The starting design is an antibody Fv modelled against a putative secreted protein (Por secretion system target) from Flavobacteriaceae.

Target sequence: MKHIYFFLIFTAVFCLSVQNGFAQDNPSINYPKQNIEGLSVFPNPVGNNASTVYITSSNKFAIKKVAIYNVLGKQIKSTITTRKELDISSLNSGVYILKITEGTVSETRKLVIK

Starting design: VH: QVQLQESGPGLVKPSETLSLTCTVSGFSISRYNWHWVRQAPGKGLEWLGVIYYDGRTDYNTPFTSRLTISVDTSKNQFSLKLSSVTAADTAVYYCAREINDYLDHWGQGTLVTVSS VL: EIVLTQSPDFQSVTPKEKVTITCRASQSVAPFLHWYQQKPDQSPKLLIKHVSTLHSGIPSRFSGSGSGTDFTLTINSLEAEDAATYYCQQDLSPPETFGQGTKLEIK

All structures and binding effects here are computed predictions, not experimental observations. Numbering is sequential along each chain rather than by an antibody scheme. Binder residues are marked VH or VL, and unmarked residues belong to the target.

The VH loops sit against the target loop spanning Ser58 to Ala62, while VL CDR1 lies on the strand residues Phe42, Tyr54 and Thr56. Acidic side chains from both CDR3 loops pair with Lys60 and Lys84, and VH Arg31 pairs with Glu37. Each mutant is built on and compared with the current lead, initially this design.

## Mutant 1

VH p.Asn33Tyr, p.Tyr52Ile and p.Tyr53Asn replace residues that, respectively, hydrogen-bond to the Ser58 backbone, rest against Lys60 and Phe61, and cover Ser58 and Asn59. The combination is predicted to be strongly deleterious. No reliable binding mode emerges, so the swaps cannot be judged individually.

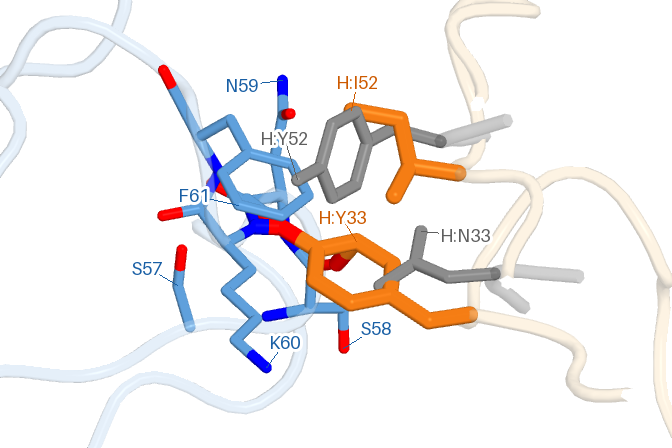
VH p.Asn33Tyr and p.Tyr52Ile near Ser58, Lys60 and Phe61, with old side chains gray, new ones orange and target residues blue. Here and below, any dashes link polar atoms that lie close in one sampled model; the discussion ignores those that don't recur across predictions.

## Mutant 2

VH p.Asn33Gln lengthens the side chain bonded to Ser58, while VL p.Ala30Val and p.Pro94Leu alter residues touching Tyr54 and Phe61, respectively. Predicted binding falls sharply. The complex is uncertain, though crowding is plausible because every replacement is larger.

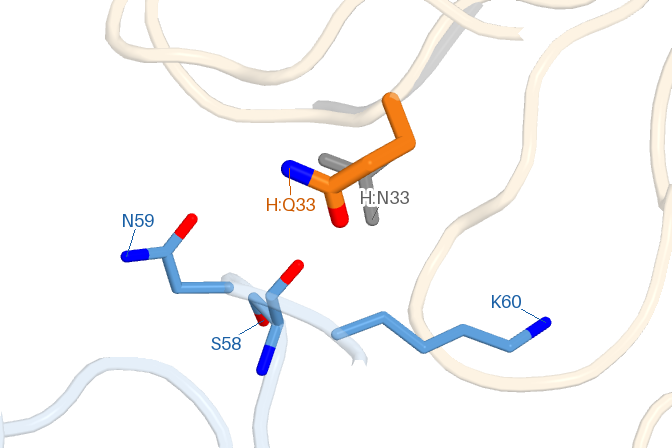
VH p.Asn33Gln overlaid on the lead's pose, near Ser58, Asn59 and Lys60.

## Mutant 3

VH p.Tyr52His and p.Arg56Gly change residues lying along Asn59 to Ala62, and VL p.Pro31Gln replaces a proline against Phe42 and Tyr54. These swaps are predicted to diminish binding greatly. The Fv cannot be placed reliably, leaving the cause unresolved.

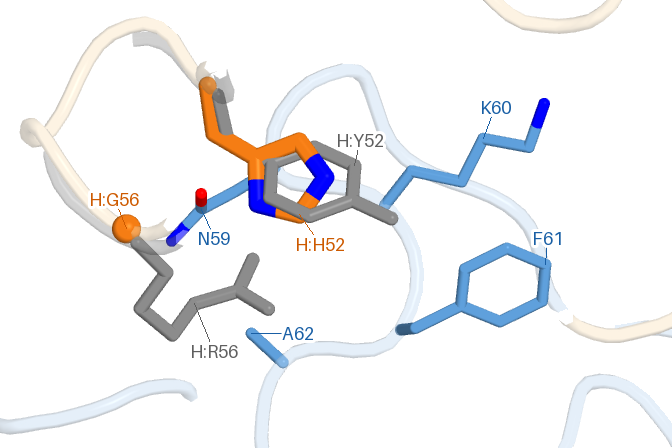
VH p.Tyr52His and p.Arg56Gly overlaid on the lead's pose, beside Asn59 to Ala62.

## Mutant 4

VH p.Asp101Leu replaces a salt-bridge partner of Lys84. It comes with VL p.Phe32His, at a ring touching Phe42, Tyr54, Thr56 and Lys84, and VL p.Leu92Trp, at a residue grazing Phe61, Lys84 and Glu85. The set is predicted to be highly deleterious. There is no dependable structure to show why.

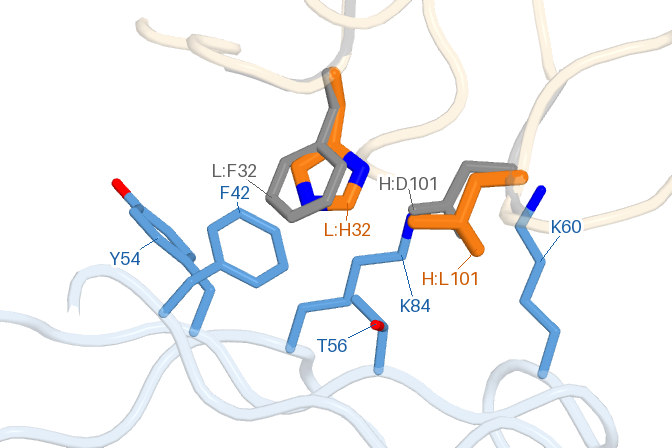
VL p.Phe32His and VH p.Asp101Leu overlaid on the lead's pose, near Phe42, Tyr54 and Lys84.

## Mutant 5

VH p.Asp101Asn alone turns the acid paired with Lys84 into an amide. It is predicted to diminish binding. The new contacts are uncertain, but the swap may give up a salt bridge without adding surface in return.

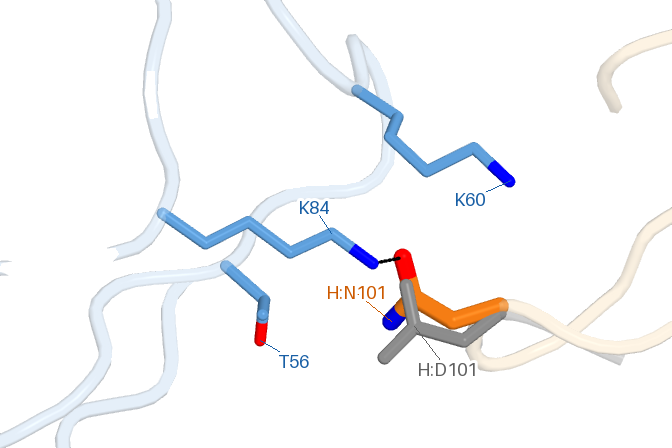
VH p.Asp101Asn with Thr56, Lys60 and Lys84.

## Mutant 6

VH p.Asp58Leu alters a marginal neighbour of Phe61, and VH p.Glu98Trp replaces an acid paired with Lys60. A large loss of binding is predicted. No trustworthy pose results, although a bulky indole plausibly suits the lysine less well than a carboxylate does.

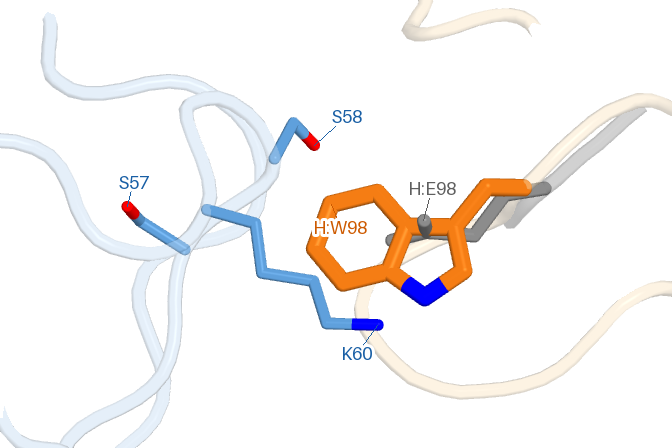
VH p.Glu98Trp overlaid on the lead's pose, near Ser57, Ser58 and Lys60.

## Mutant 7

VL p.Asp91Asn neutralizes a residue that forms salt bridges with both Lys60 and Lys84. The swap is predicted to be deleterious. Its binding mode is unresolved, but since size hardly changes, lost charge is the likely reason.

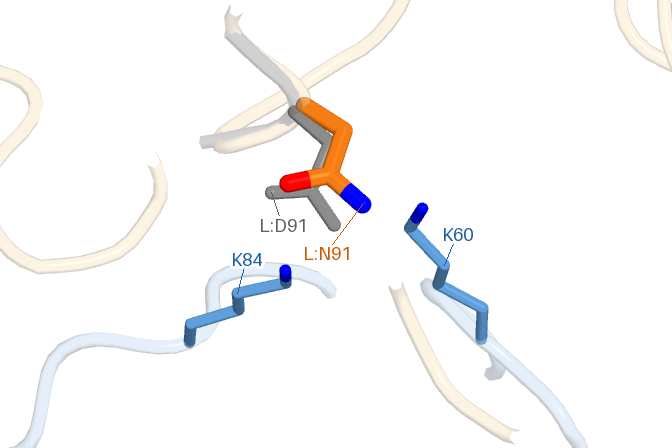
VL p.Asp91Asn overlaid on the lead's pose, with Lys60 and Lys84.

## Mutant 8

VH p.Asp101Tyr puts an aromatic ring in place of the acid paired with Lys84. It is predicted to boost binding, and this mutant becomes the current lead.

The tyrosine lies against Thr56, Lys60 and Lys84, and the Fv shifts. VH Arg31 and VH Tyr32 gain packing with Glu37, the latter also hydrogen-bonding to it, while VH Asp54 and VH Arg56 lose their hydrogen bonds to Asn59. Broader packing and closer engagement of Glu37 may outweigh the lost interactions.

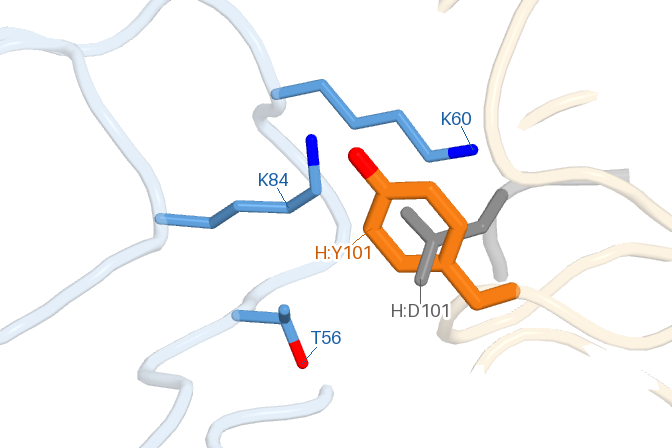
VH p.Asp101Tyr with Thr56, Lys60 and Lys84.

## Mutant 9

VH p.Tyr32Asn replaces the new partner of Glu37. VH p.Tyr52Trp and p.Arg56His change residues against Phe61, the former also touching Lys60. Together they are predicted to diminish binding severely. The modelled complex is too uncertain to explain the loss.

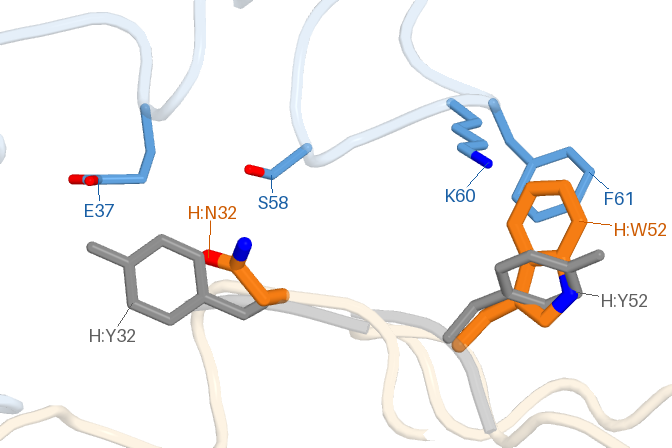
VH p.Tyr52Trp and p.Tyr32Asn overlaid on the lead's pose, near Glu37, Lys60 and Phe61.

## Mutant 10

VH p.Tyr53Phe removes the hydroxyl from the ring covering Ser58 and Asn59. The swap is predicted to be about neutral and is not kept. Phenylalanine makes the same contacts, suggesting that the hydroxyl contributes little.

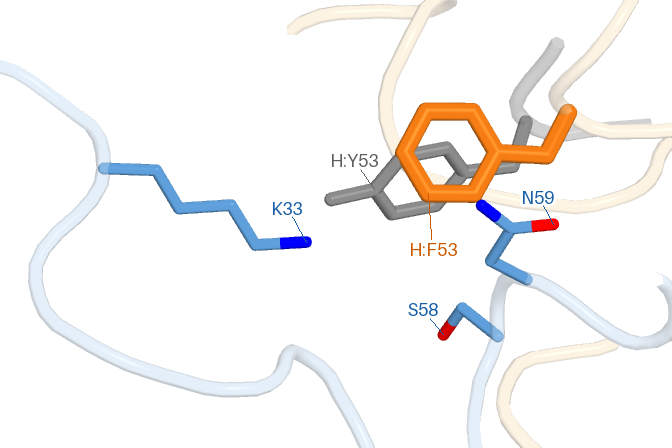
VH p.Tyr53Phe with Lys33, Ser58 and Asn59.

## Mutant 11

VH p.Arg31Tyr replaces the salt-bridge partner of Glu37, VH p.Asp54Val a residue now against Phe61, and VL p.His50Trp one against Phe42. The mutant is predicted to be deleterious.

VH Tyr31 meets Asn30 and Lys33 instead, VH Val54 stays on Phe61, and VL Trp50 covers Ser40 and Phe42. VH Asn100 gains contacts with Gly38, Thr56 and Ser57, but VH Tyr52 leaves Lys60 and VH Tyr101 leaves Lys84. The added contacts may not repay these losses and the missing salt bridge.

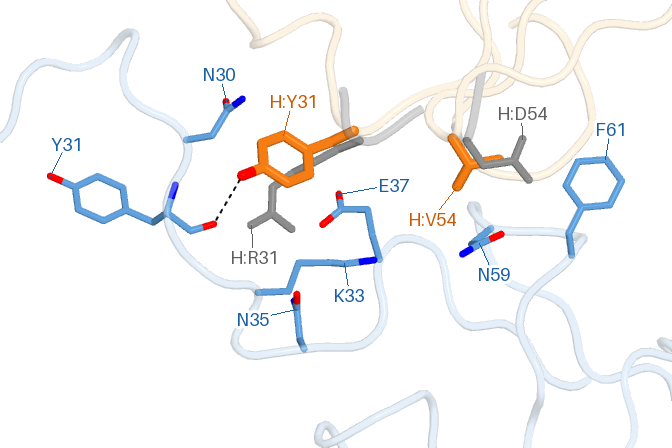
VH p.Arg31Tyr and p.Asp54Val with Asn30, Lys33, Glu37 and Phe61.

## Mutant 12

VH p.Tyr53Leu changes the ring over Ser58 and Asn59, VL p.Pro31His the proline against Phe42 and Tyr54, and VL p.Leu92Tyr a residue just brushing Lys84. The combination is predicted to be beneficial and becomes the current lead.

VH Leu53 keeps both contacts, VL His31 meets Phe42 and Pro43, and VL Tyr92 lies along Lys84, hydrogen-bonding to it through its own backbone. Packing appears between VH Asn100 and Gly38, VL Ala30 and Tyr54, and VL Phe32 and Thr56. It disappears between VH Arg31 and Glu37, and between VH Tyr101 and Lys84. Better seating of VL may explain the gain, though no swap is isolated.

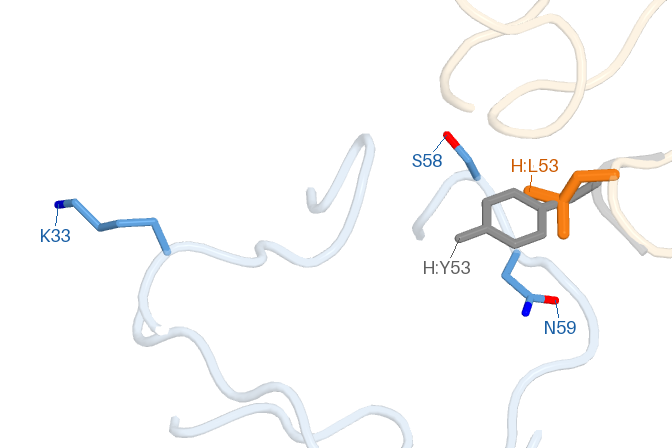
VH p.Tyr53Leu with Lys33, Ser58 and Asn59.

## Mutant 13

VH p.Tyr32Lys and p.Asn33His replace hydrogen-bond partners of Glu37 and the Ser58 backbone, respectively. Predicted binding is greatly diminished. VH Lys32 pairs with Glu37 and bonds to Ser58, while VH His33 keeps the backbone bond and touches Lys60. However, VH Ile99 loses its backbone bond to Ser58 and VH Asn100 leaves Gly38, suggesting that VH CDR3 is unsettled.

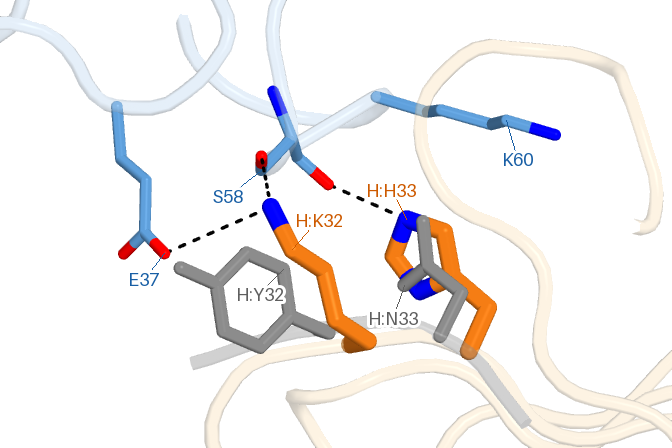
VH p.Tyr32Lys and p.Asn33His with Glu37, Ser58 and Lys60.

## Mutant 14

VH p.Asn33Asp adds charge to the residue bonded to Ser58, and VH p.Tyr101Phe trims the hydroxyl from the ring against Thr56 and Lys60. The pair is predicted to be strongly deleterious.

VH Phe101 retains its contacts, whereas VH Asp33 trades Ser58 for a salt bridge with Lys60. VH Tyr52 also leaves Lys60, and VH Leu53 leaves Ser58. Losing the amide's hydrogen-bond donor is a plausible cause, though the missing hydroxyl could contribute.

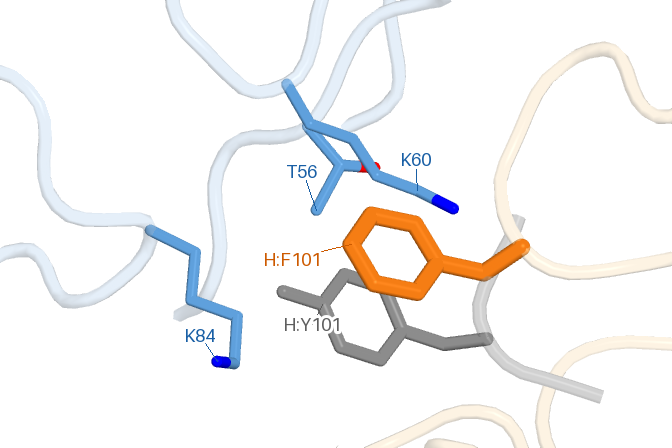
VH p.Tyr101Phe with Thr56, Lys60 and Lys84.

## Mutant 15

VH p.Arg56Val shortens a side chain resting on Phe61. This single swap is predicted to diminish binding sharply. No reliable pose is available, but a short, branched residue may lack the reach to cover that ring.

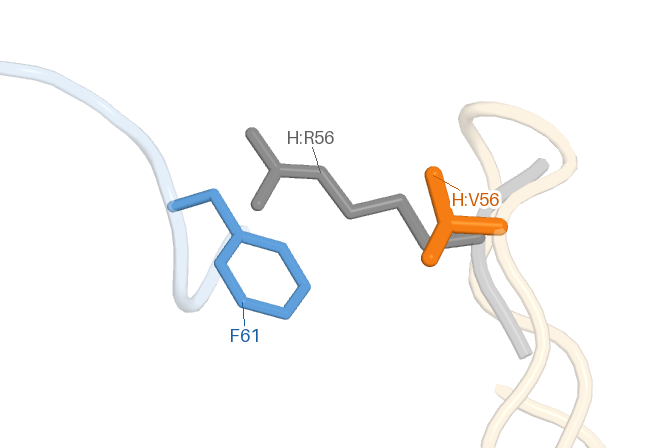
VH p.Arg56Val overlaid on the lead's pose, beside Phe61.

## Mutant 16

VH p.Tyr52His shrinks the ring against Lys60 and Phe61, and VH p.Tyr101Asp restores the original acid where tyrosine touches Thr56 and Lys60. The pair is predicted to boost binding, and both swaps are kept.

VH His52 retains Phe61. VH Asp101 now packs against and hydrogen-bonds to Thr56, and pairs with Lys60 rather than its original partner, Lys84. The shifted interface may give aspartate a better setting than it first has, although the two swaps' effects cannot be separated.

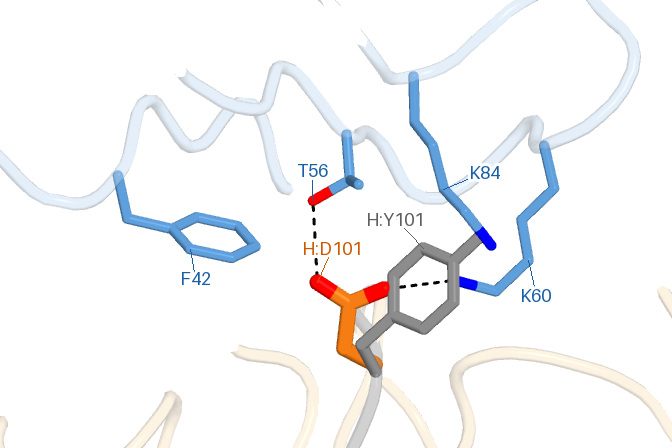
VH p.Tyr101Asp with Phe42, Thr56, Lys60 and Lys84.

## The resulting design

Mutant 16 is the best design overall and is predicted to bind far better than the start. Its net changes are VH p.Tyr52His and p.Tyr53Leu, and VL p.Pro31His and p.Leu92Tyr.

Final sequence: VH: QVQLQESGPGLVKPSETLSLTCTVSGFSISRYNWHWVRQAPGKGLEWLGVIHLDGRTDYNTPFTSRLTISVDTSKNQFSLKLSSVTAADTAVYYCAREINDYLDHWGQGTLVTVSS VL: EIVLTQSPDFQSVTPKEKVTITCRASQSVAHFLHWYQQKPDQSPKLLIKHVSTLHSGIPSRFSGSGSGTDFTLTINSLEAEDAATYYCQQDYSPPETFGQGTKLEIK

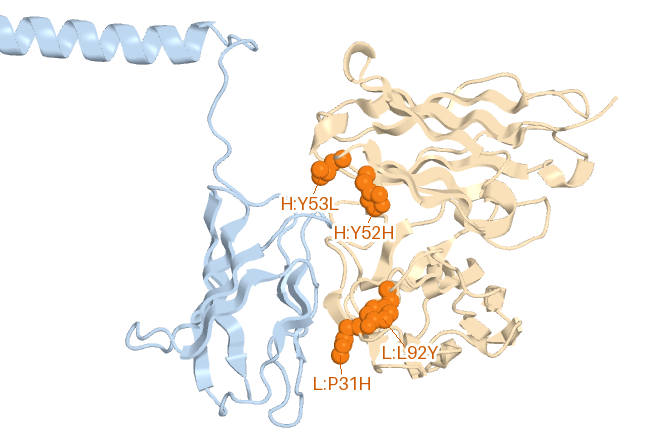
The whole final complex, with the target pale blue, the binder pale orange and side chains that differ from the start as orange spheres.

The predictions favor a polar core, with acids at VH 98 and 101 facing Lys60, and with VH Asn33 and the VH Ile99 backbone holding Ser58. VH Asn100 engages Gly38 and Thr56, while VH Arg31 and VH Tyr32 attend to Glu37. Around this core, they favor packing: histidine at VH 52 and a long arginine at VH 56 on Phe61, and leucine or an aromatic ring at VH 53 on Ser58 and Asn59. Rings at VL 31, 32 and 50 gather around Phe42, and tyrosine at VL 92 lies along Lys84.

The predictions disfavor valine at VH 56 and, in the starting pose, asparagine in place of the acids at VH 101 or VL 91. Every mutant altering VH Asn33 also fares poorly, though always alongside other swaps. A new salt bridge does not ensure a predicted gain when hydrogen bonds to Ser58 are lost, and a residue replaced early can merit another look once the pose and its neighbours change.